The target is a MoaD/ThiS family protein from a Thorarchaeota archaeon.

Target sequence: MSASSLGEAMSEIIRKQMIRRVIVEEAKTVAELLAELEISMDHIVLVDGKKVSSDFVLRMEDNVVVLPKIAGG

Starting antibody Fv, with each chain numbered sequentially: VH: QVQLVQSGAEVKKPGASVKVSCKAFGYTFTKHFMHWVRQAPGQGLEWVGWIYIKTGYTNYAQKFQGRVTMTRDTSISTAYMELSRLRSDDTAVYYCARMQMGRPYFDIWGQGTMVTVSS VL: DIQMTQSPSSVSASVGDRVTIACRASESDNSTYNWYQQRPGKAPQLLIYAADNLQSGVPSRFSGSGSGTDFTLTINSLQPEDFATYYCQQHYEMRATFGGGTKLEIK

Folding the sequences together gives this model.
Amino acid sequence: MSASSLGEAMSEIIRKQMIRRVIVEEAKTVAELLAELEISMDHIVLVDGKKVSSDFVLRMEDNVVVLPKIAGG
Amino acid sequence: QVQLVQSGAEVKKPGASVKVSCKAFGYTFTKHFMHWVRQAPGQGLEWVGWIYIKTGYTNYAQKFQGRVTMTRDTSISTAYMELSRLRSDDTAVYYCARMQMGRPYFDIWGQGTMVTVSS
Amino acid sequence: DIQMTQSPSSVSASVGDRVTIACRASESDNSTYNWYQQRPGKAPQLLIYAADNLQSGVPSRFSGSGSGTDFTLTINSLQPEDFATYYCQQHYEMRATFGGGTKLEIK
């Protein structure tokens, strides 16, 4: 594996771990989505760019993005 | 008929382990969460943790972290809670309780399993 | 870190009375609050979900109300079968915290 190919692989891994666009297939809460993805509640969920709480009910039409909380904040 | 049926009463010595079963009837077992809640004699309800049946992913109350293991067998629609290193204050009735996806409340409960820990 | 305070711890009342049970959370957040009834020797049963929604099959004499940190369960025209212990429950990030319970005794 060349240095250039390794750099591309690492960049893709970082992007996947930092920001996820999520398709919601059935109504569920934010907390349930995170449980289903097997990730901690230390993540932020946005609906149409706005932060939503863990009990907010997500629907299929929602534009859902999941990102980790920034360290130190 | 939707129901949860739990295993029978158990008597254990301090230091032992217990594994309680909870068999589900009348609904799609894999689509929902199973919670476990205990109640010491004459006391209130205490949440233990949950398992997402589809994946087996779990989350436990801090008090039980390291001593509780929740599992399931989807082929027989059964959830399990195992509590290790038992002590006398683990004496309680242990309940399984269903939480449906998108509905953050416990709508169906098992009948309870009495676990008595005595020396 | 969230504490649920439930009051009273017990109450004695007569058939036909109106009884109110209170539940208070230590912090206001985006949580769901539910009520359960537990008859002696039986498992708890869902009574009210999300503060004020009656579970199917629950008699209309039961009602719930509240918002923020203060929630109430009201039983209008108490019946003999309402002799039970009542628990409020906070649901936050899929973790449950129960109030200490209110034992309702019928005179």
């Amino acid at each position: 594996m060349s240095a250039s190919s390794l750099g591309e692989a690492m960049s893709e891994i970082i992007r996947k771990q930092m920001i996820r666009r999520v398709i919601v297939e059935e109504a569920k809460t934010v907390a349930e989505l995170l449980a289903e993805l097997e990730i901690s509640m230390d993540h932020i969920v946005l609906v149409d760019g706005k932060k939503v709480s863990s009990d907010f009910v997500l629907r299929m039409e929602d534009n859902v993005v999941v990102l980790p909380k920034i360290a130190g904040g | 008929q939707v129901q949860l049926v739990q295993s029978g009463a158990e008597v254990k010595k301090p230091g032992a382990s217990v594994k309680v079963s909870c068999k589900a009837f009348g609904y799609t077992f894999t689509k929902h969460f199973m919670h476990w809640v205990r109640q010491a004699p004459g006391q209130g309800l205490e949440w233990v943790g949950w398992i997402y049946i589809k994946t087996g992913y779990t989350n436990y109350a801090q008090k039980f972290q390291g001593r509780v293991t929740m599992t399931r067998d989807t082929s027989i629609s059964t959830a399990y809670m195992e509590l290790s290193r038992l002590r006398s204050d683990d004496t309680a009735v242990y309940y399984c309780a269903r939480m449906q996806m998108g509905r953050p409340y416990f709508d169906i409960w098992g009948q309870g399993t009495m676990v008595t820990v005595s020396s | 870190d969230i504490q649920m305070t439930q009051s009273p711890s017990s109450v004695s009342a007569s058939v036909g009375d109106r009884v109110t049970i209170a539940c208070r959370a230590s912090e206001s957040d985006n949580s769901t609050y539910n009520w359960y009834q537990q008859r002696p020797g039986k498992a708890p049963q869902l009574l009210i979900y999300a503060a004020d929604n009656l579970q199917s099959g629950v008699p209309s004499r039961f009602s719930g109300s509240g918002s923020g940190t203060d929630f109430t369960l009201t039983i209008n025209s108490l019946q003999p079968e309402d002799f039970a212990t009542y628990y409020c429950q906070q649901h936050y990030e899929m973790r449950a915290t129960f109030g200490g319970g209110t034992k309702l005794e019928i005179k």

All structures and effects described here are computed predictions, and none has been confirmed by experiment.

Does the heavy-chain mutation H:Y57->N raise, lower or preserve predicted binding to the target? It roughly preserves it. A small amide replaces an aromatic ring in CDR-H2, but neither version can be placed reliably on the target, so contacts cannot explain the result. The starting design remains the reference, meaning the best design so far, from which each candidate is made.

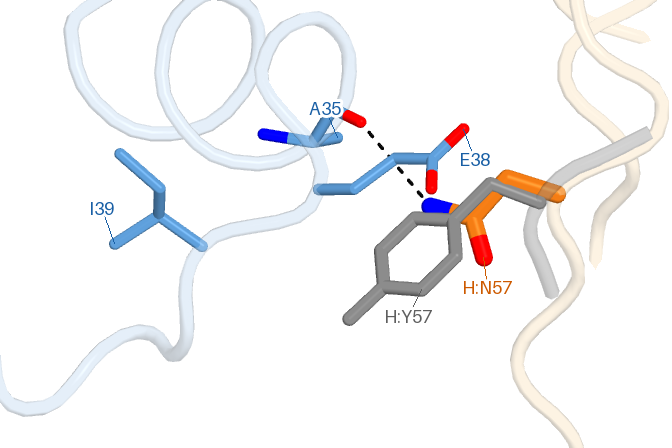
H:Y57->N near target A35, E38 and I39, with the old side chain in gray, the new one in orange and target residues in blue. Only one of the repeated predictions is pictured each time, with dashes for its possible hydrogen bonds; the discussion ignores those that don't recur across predictions.

Which label fits H:Y57->W: beneficial, detrimental or neutral? Detrimental, according to the prediction. Tryptophan keeps the position aromatic and adds bulk. The binding geometry is still uncertain, so the loss cannot be traced to a contact, and the reference stands.

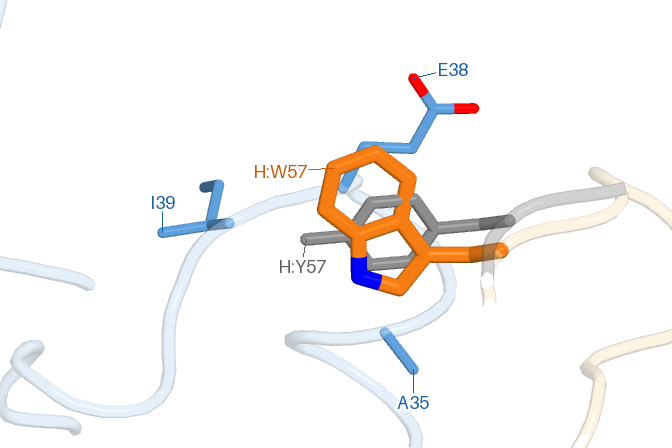
H:Y57->W beside target A35, E38 and I39.

Does the light-chain candidate L:M94->Y retain less predicted affinity than the reference? Yes, it retains less. A flexible thioether in CDR-L3 becomes a broad, rigid ring, which may be harder to accommodate, although neither complex is modelled well enough to tell. Methionine stays.

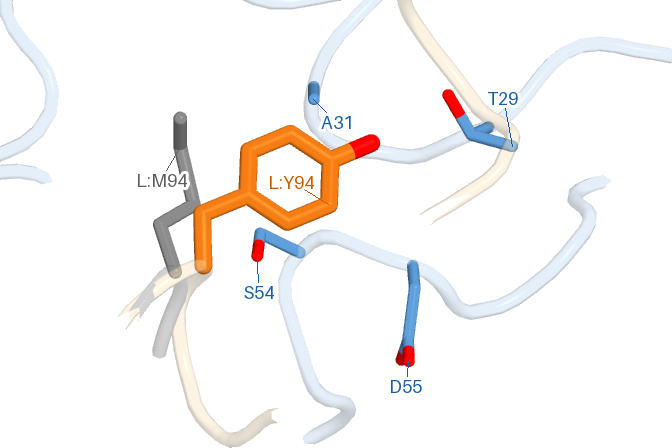
L:M94->Y near target T29, A31, S54 and D55, with the old binder overlaid on the new pose.

True or false: H:Y57->K would boost predicted affinity? False; it goes down. The CDR-H2 ring gives way to a flexible, positively charged chain. Again there is no dependable arrangement from which to read a cause, and tyrosine is kept.

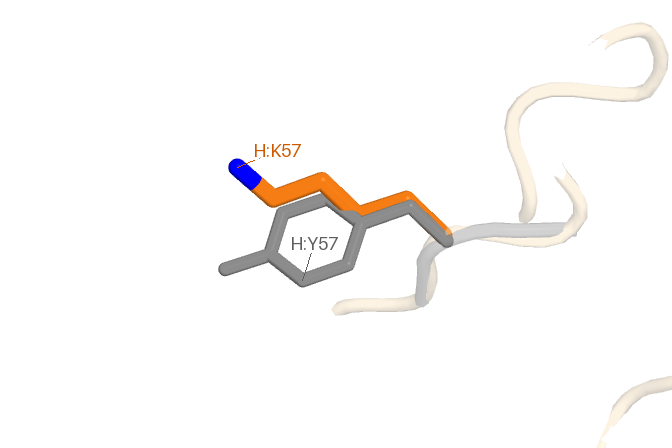
H:Y57->K, with the old binder overlaid on the new pose and no target residue near enough to draw.

Does H:G102->P raise, lower or preserve modelled binding? It raises it greatly. The antibody now takes up a defined position on the target, with H:P102 in CDR-H3 resting against target V57. Glycine allows many backbone shapes, whereas proline restricts them and offers a compact nonpolar ring, so the mutation plausibly holds the loop in a shape that fits. This candidate becomes the reference.

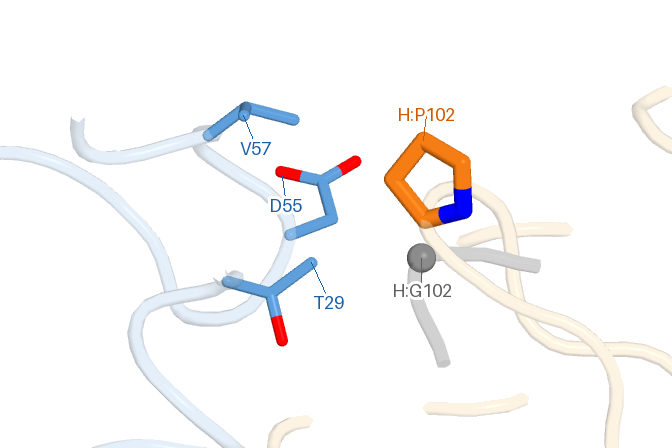
H:G102->P near target T29, D55 and V57, with the old binder overlaid on the new pose.

Is H:P102->N beneficial, detrimental or neutral? Strongly detrimental to predicted binding. Proline lies against target V57, whereas with asparagine the complex no longer has a trustworthy geometry. The polar amide probably replaces neither the backbone restraint nor the nonpolar surface of the ring. Proline stays.

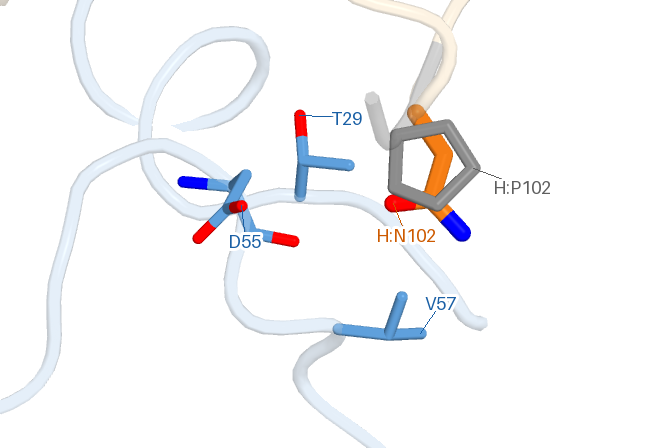
H:P102->N overlaid on the earlier pose, near target T29, D55 and V57.

Does the H:R103->P candidate retain less predicted affinity than the reference? No, it holds more. Both arginine and proline only graze target D55, and the new contacts appear elsewhere: H:Y52 meets target E32, and H:M101 settles against target A31 and D55. A second proline may therefore help indirectly, shaping CDR-H3 so that other side chains sit better. The reference now carries both H:P102 and H:P103.

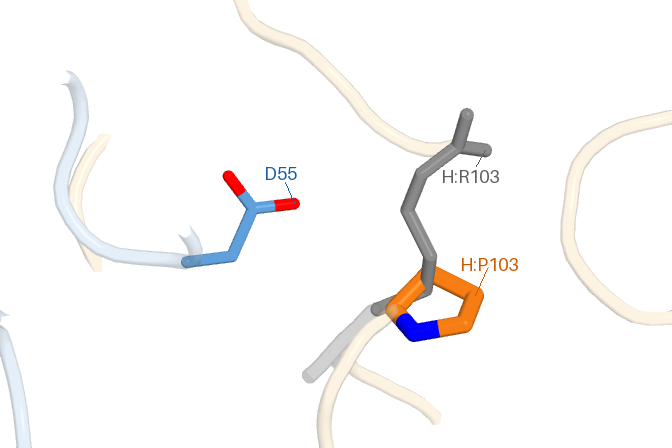
H:R103->P beside target D55.

True or false: H:Y52->G would boost computed affinity? False; it falls sharply. In the reference, this CDR-H2 tyrosine lies across the target's helical residues E32, A35 and E36 and hydrogen bonds to E36. Glycine has no side chain for either job, which likely explains why the candidate cannot be placed with confidence. Tyrosine is retained.

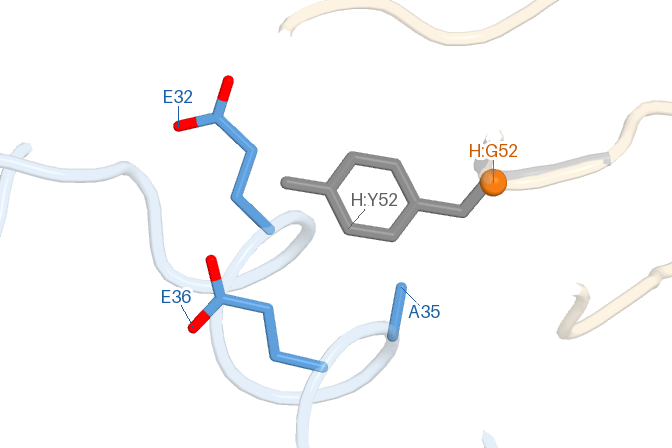
H:Y52->G overlaid on the earlier pose, near target E32, A35 and E36.

Does H:T55->R raise, lower or preserve predicted binding? It lowers it greatly. This CDR-H2 threonine hydrogen bonds to the backbone of target A35 and touches target E36 and E38. Arginine still touches both glutamates and forms salt bridges with them, but its backbone hydrogen bond goes to E36 instead. Meanwhile H:Y52 loses contact with target E32, and H:P102 with target D55. The longer chain seems to disturb the wider fit by more than the charge pairing repays, and the reference is unchanged.

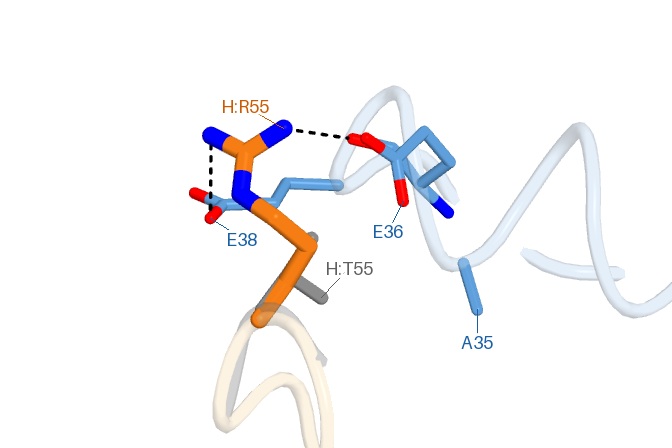
H:T55->R among target A35, E36 and E38.

Which label suits H:F33->Y: beneficial, detrimental or neutral? Detrimental, with a large predicted loss. The CDR-H1 phenylalanine presses against target A31, E32 and A35, and adding just a hydroxyl leaves the complex without a reliable arrangement. That polar group may lack room or a hydrogen-bond partner against the helix. Phenylalanine stays.

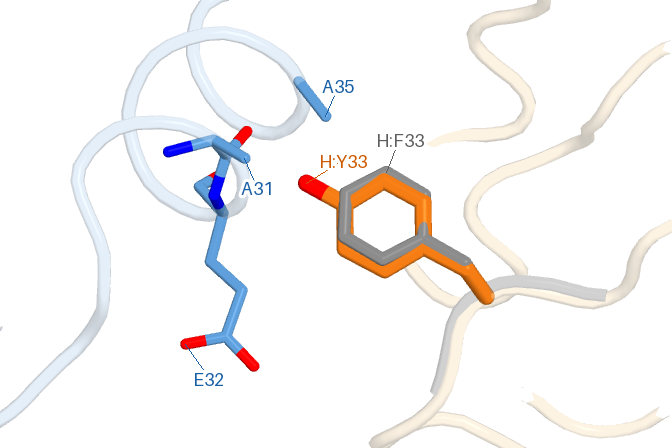
H:F33->Y overlaid on the earlier pose, near target A31, E32 and A35.

Does the H:Y52->K candidate retain less modelled affinity than the reference? Yes, far less. Tyrosine covers target E32, A35 and E36, and although lysine is opposite in charge to the glutamates, no convincing complex emerges. Together with the glycine result, this suggests that the site needs the ring's flat surface and perhaps its hydroxyl. The mutation is dropped.

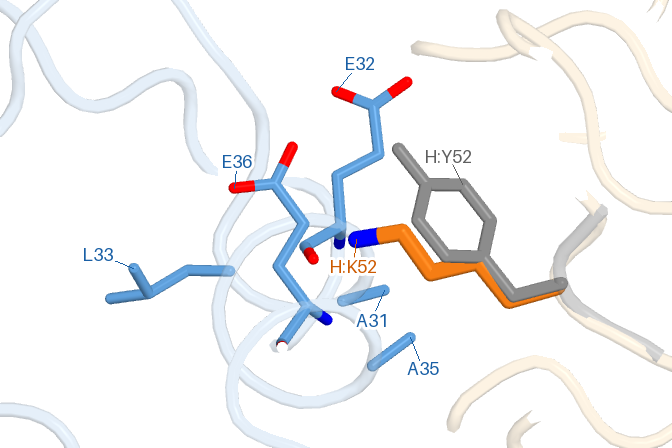
H:Y52->K overlaid on the earlier pose, near target A31, E32, L33, A35 and E36.

True or false: L:E93->A would boost predicted affinity? False; it stays about level. Glutamate and alanine at this CDR-L3 position both only brush target M41 and S54, so the charge and extra length appear to contribute little. The reference keeps glutamate.

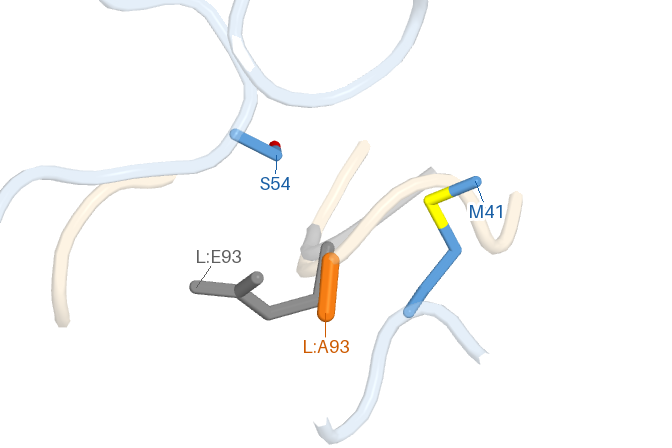
L:E93->A near target M41 and S54.

Does H:M101->V raise, lower or preserve computed binding? It lowers it by a wide margin. Methionine reaches from CDR-H3 to target T29, A31 and D55. Valine keeps T29 and picks up E32, but gives up A31 and D55. Both side chains are hydrophobic, so methionine's length and flexibility are the likely difference, and it stays.

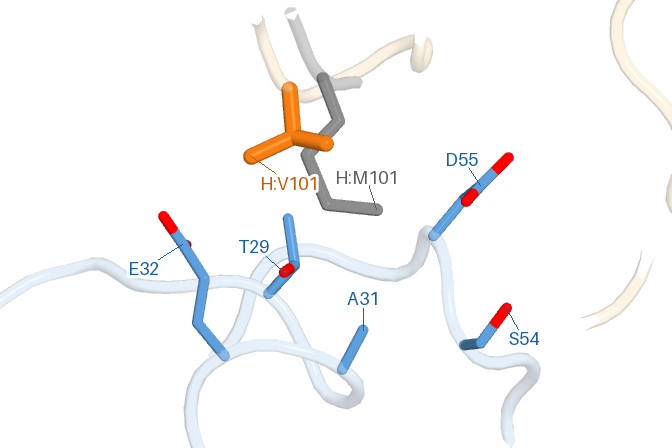
H:M101->V with target T29, A31, E32, S54 and D55.

Is H:P102->L beneficial, detrimental or neutral? Highly detrimental in the prediction. In the current reference, proline contacts target T29, D55 and V57, of which leucine keeps T29 and V57. Beyond this site, H:M101 parts from target A31 and D55, and H:Y57 from target A35. Nonpolar character alone appears unable to replace proline's compact, restrained shape. The reference stands.

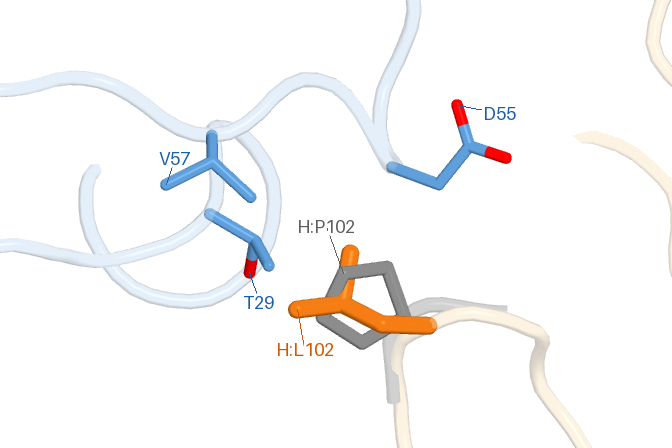
H:P102->L beside target T29, D55 and V57.

Does the L:T32->V candidate retain less predicted affinity than the reference? No, it retains about the same. The mutation exchanges a hydroxyl for a methyl group in CDR-L1, and either residue makes only glancing contact with target D55. A change of polarity at this edge seems to matter little, and threonine is kept.

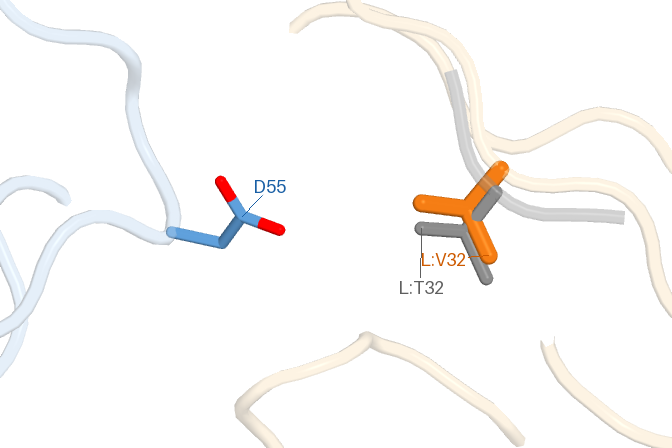
L:T32->V near target D55.

True or false: H:Y57->Q would boost modelled affinity? False; it drops steeply. In the reference, tyrosine spans target A35, E38, I39 and S40 and hydrogen bonds to the S40 backbone. Glutamine bonds to the I39 backbone instead and packs against only A35 and E38, while H:Y52 loses target E32. The ring probably supplies coverage that an amide cannot. Asparagine may have been neutral here because the starting design had no settled fit to lose. Tyrosine stays.

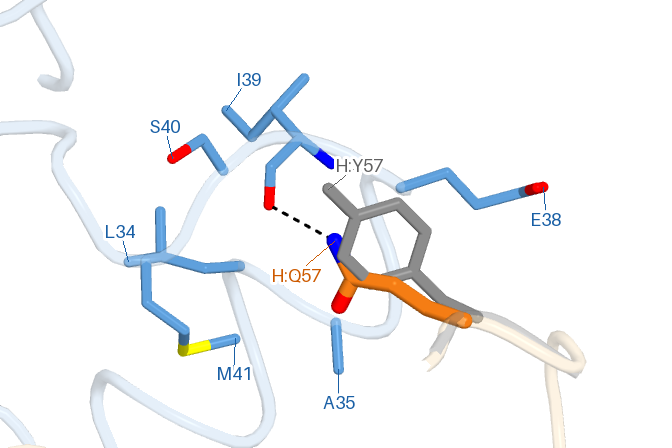
H:Y57->Q with target L34, A35, E38, I39, S40 and M41.

Does H:P102->R raise, lower or preserve predicted binding? It lowers it. Arginine keeps the contact with target V57 and trades proline's packing against T29 and D55 for a salt bridge to target E32 and a hydrogen bond to the backbone of target A27. Packing is also lost between H:Y52 and target E32, H:K54 and target E36, and H:Y57 and target A35. The new polar bonds may explain why arginine costs less than asparagine or leucine, but proline remains in the reference.

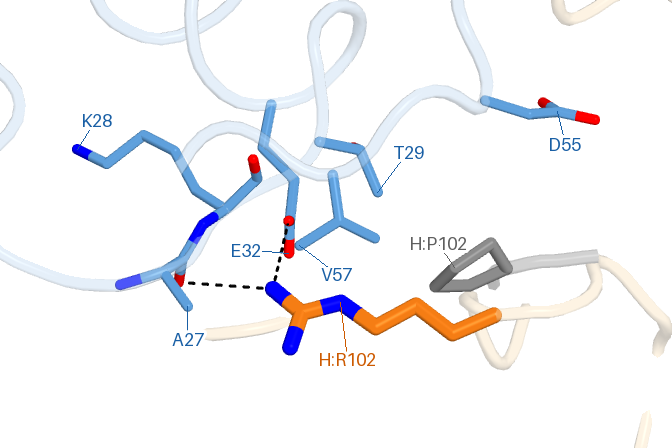
H:P102->R with target A27, K28, T29, E32, D55 and V57.

The best design of the series combines H:G102->P and H:R103->P. Its predicted binding is far better than that of the start, and its interface is modelled with moderate confidence.

Final sequence: VH: QVQLVQSGAEVKKPGASVKVSCKAFGYTFTKHFMHWVRQAPGQGLEWVGWIYIKTGYTNYAQKFQGRVTMTRDTSISTAYMELSRLRSDDTAVYYCARMQMPPPYFDIWGQGTMVTVSS VL: DIQMTQSPSSVSASVGDRVTIACRASESDNSTYNWYQQRPGKAPQLLIYAADNLQSGVPSRFSGSGSGTDFTLTINSLQPEDFATYYCQQHYEMRATFGGGTKLEIK

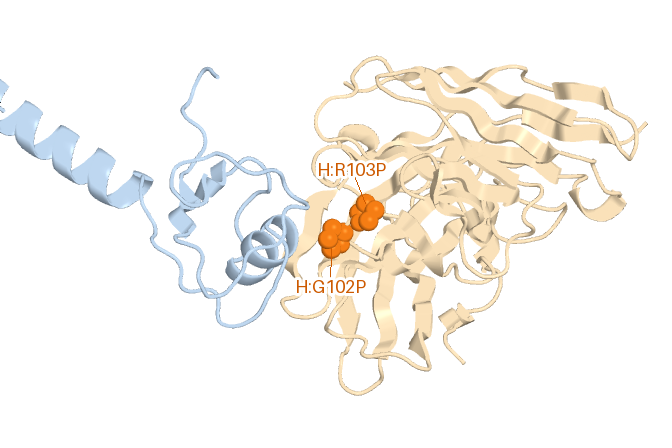
The whole final complex, with the target in pale blue, the binder in pale orange and the side chains from H:G102->P and H:R103->P as orange spheres.

Against this target, the predictions favor aromatic side chains over the helix bearing A31, E32, A35 and E36 and the loop that follows it. H:F33 does better without a hydroxyl, while H:Y52 and H:Y57 combine broad packing with hydrogen bonds. Beside them, the short, polar H:T55 bonds to the target backbone, and H:K54 forms a salt bridge with target E36, although no mutation tests that lysine.

In CDR-H3, the predictions favor a long, flexible, nonpolar H:M101 followed by two prolines, with H:P102 against target T29, D55 and V57, and H:P103 apparently shaping the loop. The interface is completed by L:M94 against target A31 and M41, and by the untested H:W50 and L:N30 against target M41 and S53, respectively. The peripheral L:T32 and L:E93 each tolerate the mutation tried, without gain.

The predictions argue against removing or enlarging the contacting rings at H:33, H:52 and H:57, shortening H:M101 or replacing H:P102. They also discourage adding a positive charge simply because target glutamates lie nearby, since the new salt bridges here come with lost packing elsewhere and weaker predicted binding.